The target is a bacterial RNA-binding S4 domain-containing protein.

Target sequence: MPESGKSFNFEKTVPMRTFTLSGYPYIQLNQLMKLLGLAETGGEANLEITSGHVKVNGQVELQKRKKLFPGDRVDFNSETIIIAGE

Starting nanobody sequence: QVQLVETGGGLVQPGGSLRLSCTASGFTVRFYAMNWVRQAPGKGLEWLSGITGYTGYTYYADSVKGRFTISRDNAKNTLYLQMNSLQPDDTAVYFCAREPRGSSKQEFDYWGQGTQVTVSS

Predicted starting complex, target first:
Amino acid sequence: MPESGKSFNFEKTVPMRTFTLSGYPYIQLNQLMKLLGLAETGGEANLEITSGHVKVNGQVELQKRKKLFPGDRVDFNSETIIIAGE
Amino acid sequence: QVQLVETGGGLVQPGGSLRLSCTASGFTVRFYAMNWVRQAPGKGLEWLSGITGYTGYTYYADSVKGRFTISRDNAKNTLYLQMNSLQPDDTAVYFCAREPRGSSKQEFDYWGQGTQVTVSS
Repeated sequence: MPESGKSFNFEKTVPMRTFTLSGYPYIQLNQLMKLLGLAETGGEANLEITSGHVKVNGQVELQKRKKLFPGDRVDFNSETIIIAGE
Repeated sequence: QVQLVETGGGLVQPGGSLRLSCTASGFTVRFYAMNWVRQAPGKGLEWLSGITGYTGYTYYADSVKGRFTISRDNAKNTLYLQMNSLQPDDTAVYFCAREPRGSSKQEFDYWGQGTQVTVSS
């Protein structure tokens, strides 16, 4: 039985998708999470962010209304989201 | 506390099918990325499939794509692996494993005990 909490270095494909800002200059992190179904409610999104479970550009992000601009990367729950302009 | 229990393993003939179940307790499966991993006799761990938390997006290793299907039933707090077209080299102990939320590392914090799948004539 493998031990819990250990990092394993084996090949694992992680889904990556692009979110396109359609006429908006940015999207807030909690809004993105709710819109894409990364959380079912705004309250769930806020909780995941403030609990330290979401990374923006490789760093834990605690600001639930963090503005995300083209080029920003969000990582949560084995998904990667790339923010893109038009 | 946190516990994962795999069931559904057994002996099956080549070309056969099995569905594995992984029942979770102590946490809500919907919130976590969940994975299936196997270990063949004398071999290392091989990642097979994952399902993302909330969104439920499924993804697979090339070795099982098209043959295996991961799914979950959030009401039963249970993860599944439907395995079709089984061949002898699919013989292994199959584990379900949970990722910590928000982790970008390839790591699992909890594992089940495993269930044996044997594909033989």

All structures and outcomes here are predictions, with no experiment behind them.

Round 1 makes R30Y/F108D. The binder's Arg30, in CDR1, forms salt bridges with target Glu40 and Glu44, while Phe108, in CDR3, rests on target Phe10 and shares a backbone hydrogen bond with target Gly5. The calculation disfavors the pair. No reliable pose emerges, but losing a complementary charge and an aromatic contact could each be costly.

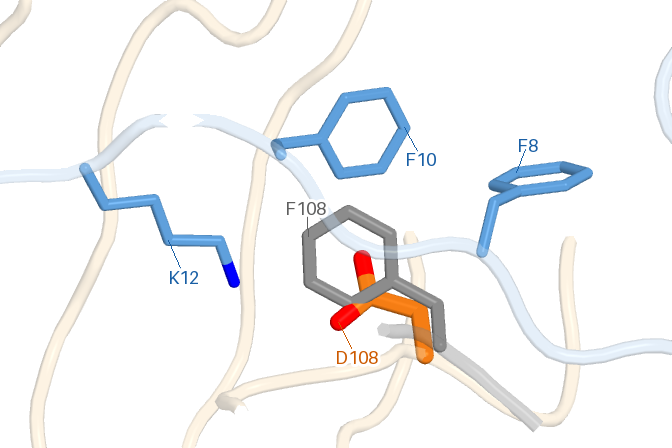
F108D near target Phe8, Phe10 and Lys12, with the old side chain in gray, the new one in orange and target residues in blue. The close-ups each come from a single predicted structure, whose polar contacts are dashed; the text follows the consensus of the predictions, so the two can differ.

Round 2 tries Y54P/E99G. Tyr54 of CDR2 lies against target Leu38, Ala39 and Phe76 and hydrogen-bonds to target Glu48. Glu99 of CDR3 forms a salt bridge with target Lys12 and a hydrogen bond with target Ser78. This variant is disfavored and cannot be placed with confidence, plausibly because proline and glycine lack the reach and polar groups those contacts need.

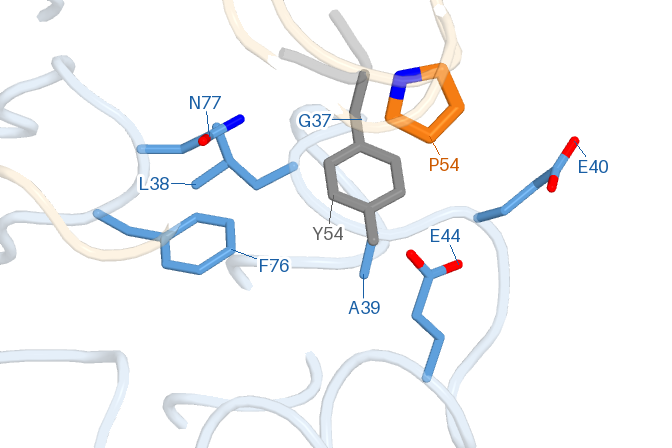
Y54P beside target Leu38, Ala39 and Phe76.

Round 3 brings A33R/S104N. Ala33 of CDR1 only grazes target Asn77 and Ser78, and Ser104 of CDR3 hydrogen-bonds to target Lys55. The result is strongly disfavored, with no dependable structure. Arginine may be too large for alanine's space, though neither mutation is tested alone.

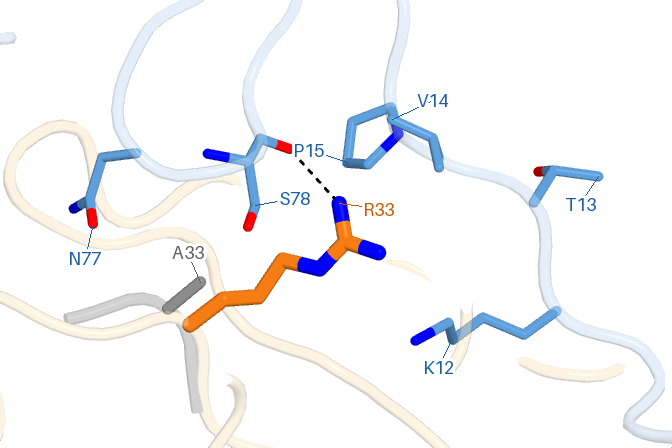
A33R with target Lys12, Asn77 and Ser78.

In round 4, Y54F/Y110H changes the CDR2 tyrosine bonded to target Glu48 and a CDR3 tyrosine that brushes target Ser4. The calculation disfavors it and leaves the pose uncertain. Phenylalanine keeps the ring but lacks the hydroxyl, which may matter, although His110 could also be responsible.

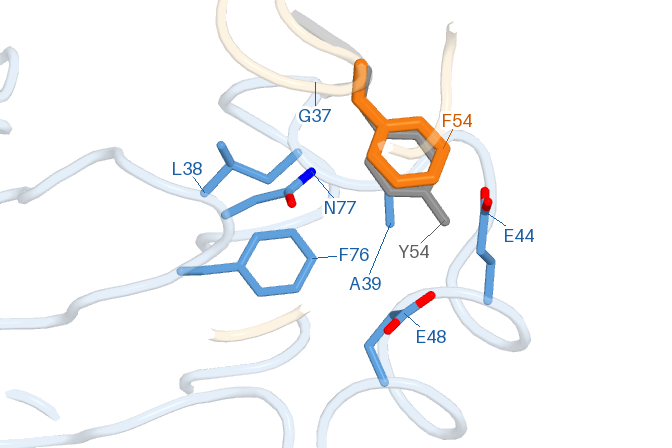
Y54F among target Leu38, Glu48 and Phe76.

Round 5, R30S/G102Q, replaces the arginine paired with target Glu40 and Glu44, plus a CDR3 glycine in faint contact with target His53 and Lys55. It is heavily disfavored and yields no trustworthy model. Serine cannot form salt bridges, and glutamine may crowd or stiffen the loop.

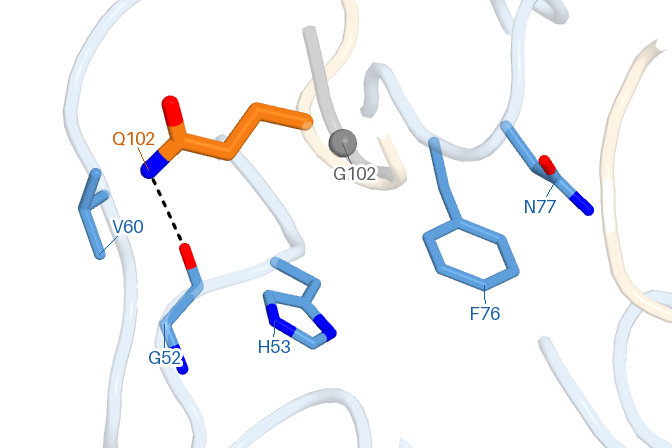
G102Q near target His53, Phe76 and Asn77.

Round 6 introduces F31K/Y57T. Phe31 of CDR1 hydrogen-bonds through its backbone to target Asn77, and Tyr57 of CDR2 leans on target Pro15. The pair is favored by the calculation and becomes the parent. Both new residues keep those contacts, and the binder's Gln106 gains packing against target Phe10. Lysine may suit the acidic surface around target Glu44, but it forms no salt bridge, and the contacts explain little of the gain.

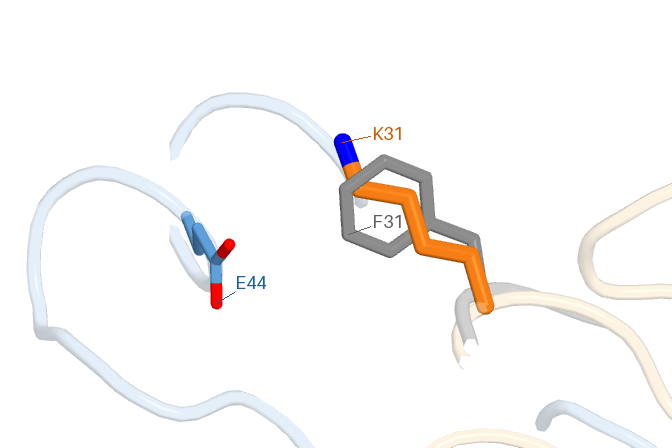
F31K with target Glu44.

Round 7 applies T57Y/Q106D to this parent. The binder's Thr57 touches target Pro15, while Gln106, in CDR3, packs against target Phe10 and Lys12 and hydrogen-bonds to that lysine and the backbone of target Phe8. The calculation is indifferent, so the parent stays. Tyr57 still meets the proline, Asp106 keeps only the backbone bond to target Phe8, and the binder's Gly102 gains one to target Asn77. Gains and losses may roughly cancel.

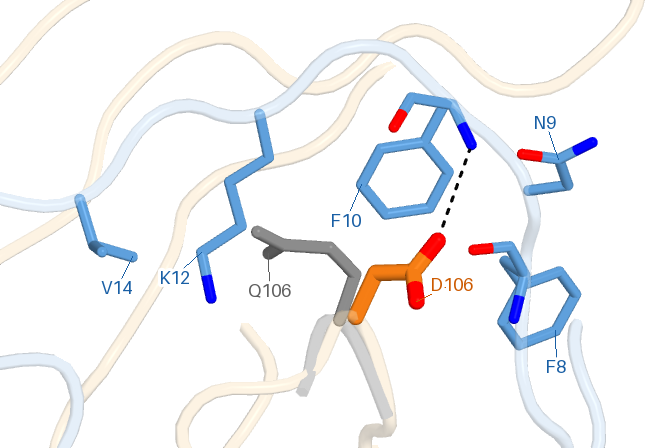
Q106D beside target Phe8, Phe10 and Lys12.

Round 8 tests E99T/R101N in CDR3. Glu99 engages target Lys12 and Ser78, while Arg101 lies against target His53 and Glu48, forming a salt bridge with the latter. The calculation strongly disfavors the change and settles on no convincing pose. Removing both charge pairs is a likely cause.

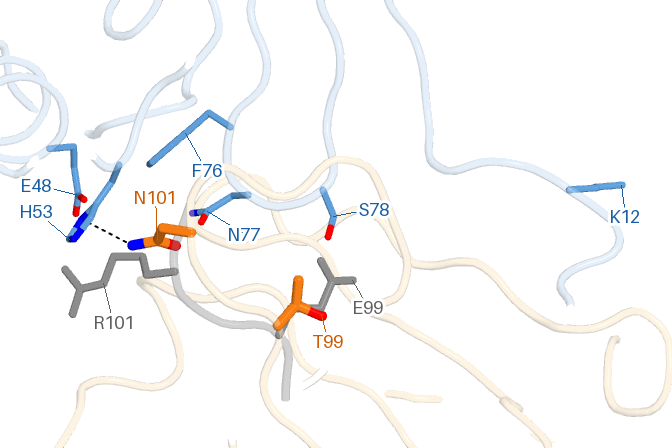
E99T/R101N with target Lys12, Glu48, His53 and Ser78.

In round 9, T55M/R101H alters the same arginine along with Thr55 of CDR2, which touches target Gly37 and Leu38 and hydrogen-bonds to target Glu79. The variant is disfavored, and its placement is unresolved. Methionine has no hydroxyl to offer, and histidine, shorter and mostly neutral, is probably a poor partner for target Glu48.

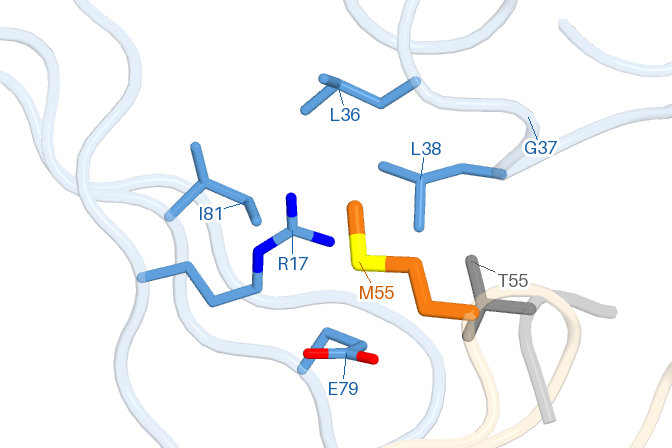
T55M near target Gly37, Leu38 and Glu79.

Round 10, E99Y/R101Y, returns to the CDR3 partners of target Lys12 and Glu48. It is strongly disfavored, again without a reliable structure. Large aromatic side chains do no better here than the small polar ones of round 8, suggesting that charge matters more than bulk.

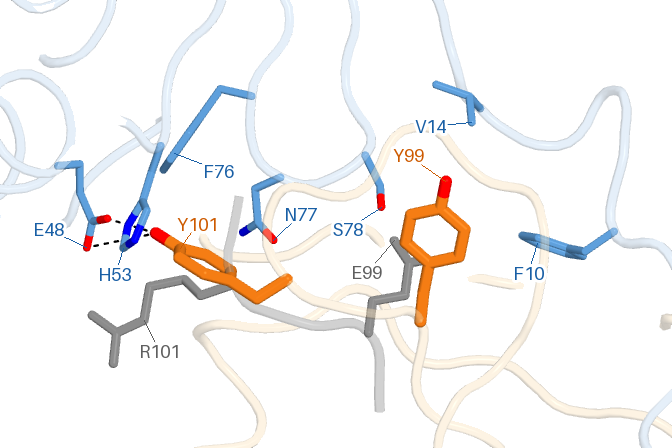
E99Y/R101Y among target Phe10, Glu48, His53 and Ser78.

Round 11 makes K31Q/E99T. The binder's Lys31 reaches target Asn77 through its backbone, and its Glu99 holds target Lys12 and Ser78. The calculation disfavors this by a wide margin and gives no clear pose. Glutamine could preserve a backbone bond, so suspicion falls on the loss of Glu99, although no variant isolates it.

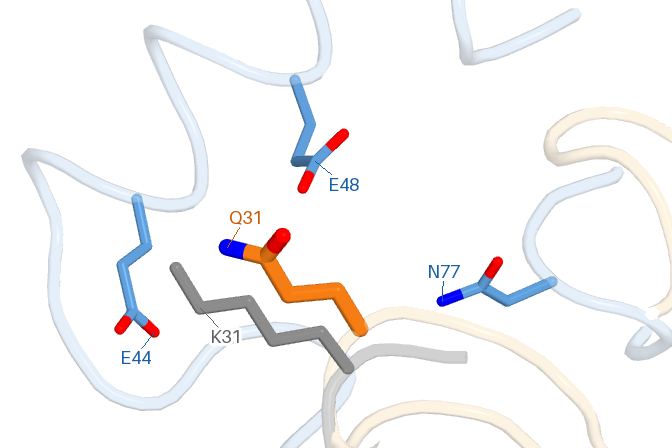
K31Q with target Glu44, Glu48 and Asn77.

Round 12 moves to CDR2 with T52Y/Y59F. Thr52 sits against target Pro15 and Ser78, while Tyr59 runs along target Lys12 through Pro15 and hydrogen-bonds to the lysine. The pair is strongly disfavored, leaving no model firm enough to inspect. A ring may not fit at position 52, and the missing hydroxyl at 59 may contribute.

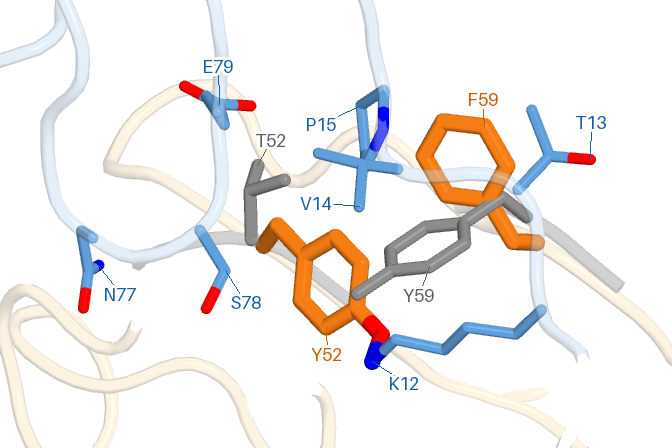
T52Y/Y59F beside target Lys12, Pro15 and Ser78.

Round 13, T52Y/G53A, combines the same threonine replacement with a change to the neighboring glycine, which lightly touches target Asn77. This too is heavily disfavored, with an uncertain pose. The shared mutation points to crowding at position 52, though alanine's added methyl could also interfere.

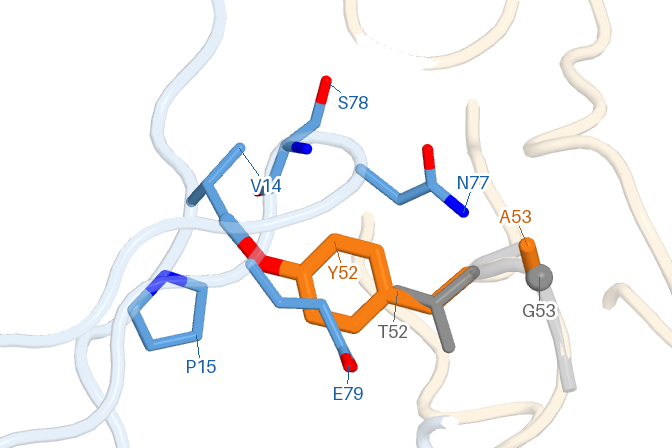
T52Y/G53A near target Pro15, Asn77 and Ser78.

Round 14 tries Y54G/S104G. The binder's Tyr54 contacts target Leu38, Ala39, Phe76 and Glu48, whereas its Ser104 has no stable partner in this parent. The calculation disfavors the variant. Gly54 only skims target Gly37 and Leu38, and Gly104 makes no lasting contact. The binder also loses packing from Thr52 to target Ser78 and from Arg101 to target Glu48, along with Gln106's backbone bond to target Phe8. Removing the ring probably leaves a nonpolar patch uncovered.

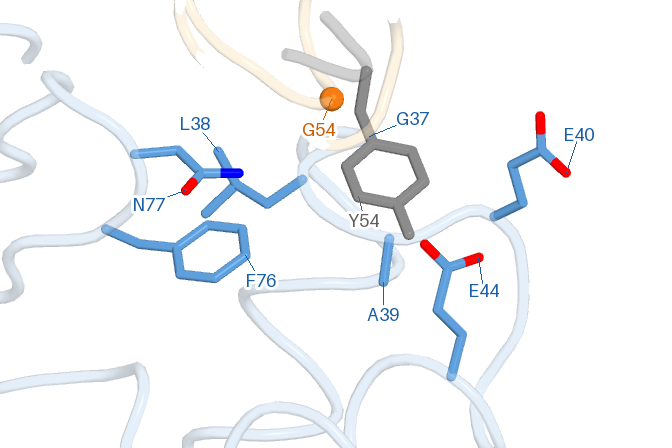
Y54G with target Gly37, Leu38, Ala39 and Phe76.

Round 15, T55Q/S104H, changes the CDR2 threonine bonded to target Glu79 and the unengaged CDR3 serine. It is neither favored nor disfavored, and the parent is retained. Gln55 preserves threonine's contacts and adds a backbone bond to target Gly37, while His104 packs against and hydrogen-bonds to target Lys55. Packing on target Glu48 passes from the binder's Arg101 to its Tyr54, and its Thr52 slips off target Ser78. Position 55 seems to tolerate a longer polar side chain, but added contacts do not guarantee a better prediction.

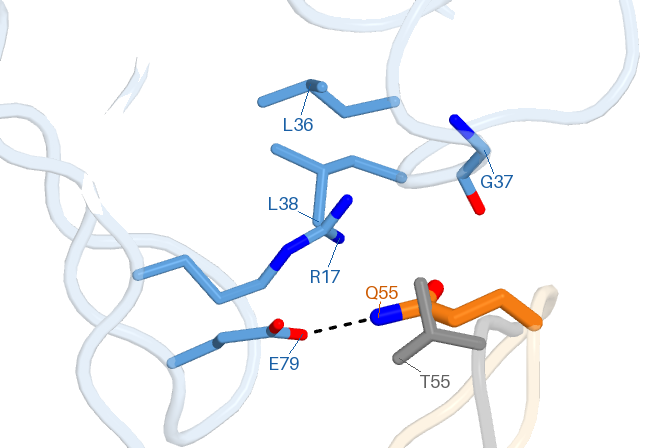
T55Q beside target Gly37, Leu38 and Glu79.

Round 16 makes K105G/Y110N in CDR3. Lys105 has no consistent contact with the target, and Tyr110 merely grazes target Ser4. The calculation strongly favors the pair, which becomes the parent. Gly105 hydrogen-bonds through its backbone to target Lys12, while Asn110 finds no steady partner. The binder's Phe95, Arg101 and Gln106 lose packing against target Met1, Glu48 and Lys12, respectively. Glycine may let the loop bend toward the target lysine while removing a repelling positive charge, but its effect cannot be separated from that of Y110N.

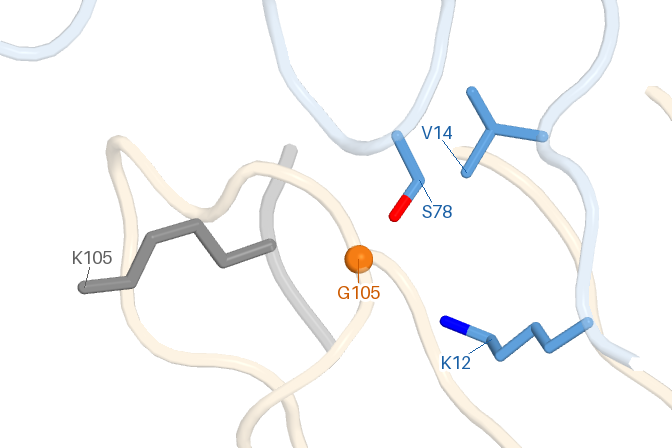
K105G near target Lys12, Val14 and Ser78.

The best design of the series carries F31K/Y57T/K105G/Y110N. The calculation strongly favors it over the start, and its interface is predicted with moderate confidence.

Final sequence: QVQLVETGGGLVQPGGSLRLSCTASGFTVRKYAMNWVRQAPGKGLEWLSGITGYTGTTYYADSVKGRFTISRDNAKNTLYLQMNSLQPDDTAVYFCAREPRGSSGQEFDNWGQGTQVTVSS

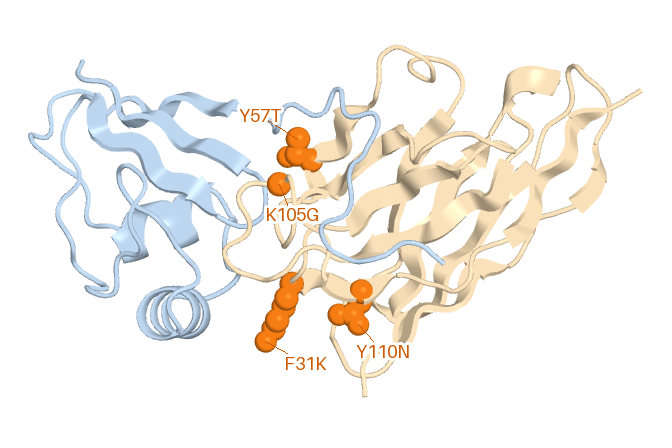
The whole final complex, with the target in pale blue, the binder in pale orange and side chains that differ from the start as orange spheres.

Against this target, the predictions favor a binder with complementary charges: Glu99 facing target Lys12, Arg101 facing target Glu48, and Arg30 facing target Glu40. Nonpolar side chains carry another part of the interface, with the binder's Leu45, Trp47, Phe95, Phe108 and Trp111 covering target Pro2, Phe8 and Phe10, though only position 108 among these is varied. In CDR2, the preferred pattern is tyrosine at 54 over target Leu38 and Ala39, tyrosine at 59 along target Lys12 through Pro15, a small residue at 52, and a hydrogen-bond donor at 55 for target Glu79.

The predicted gains come as pairs, Lys31 with Thr57 and Gly105 with Asn110, at binder positions where large side chains had made little contact. The changes to avoid, judging from paired mutations, are neutralizing the salt bridges, stripping the rings from positions 54 and 108, and adding bulk at 33, 52 or 102.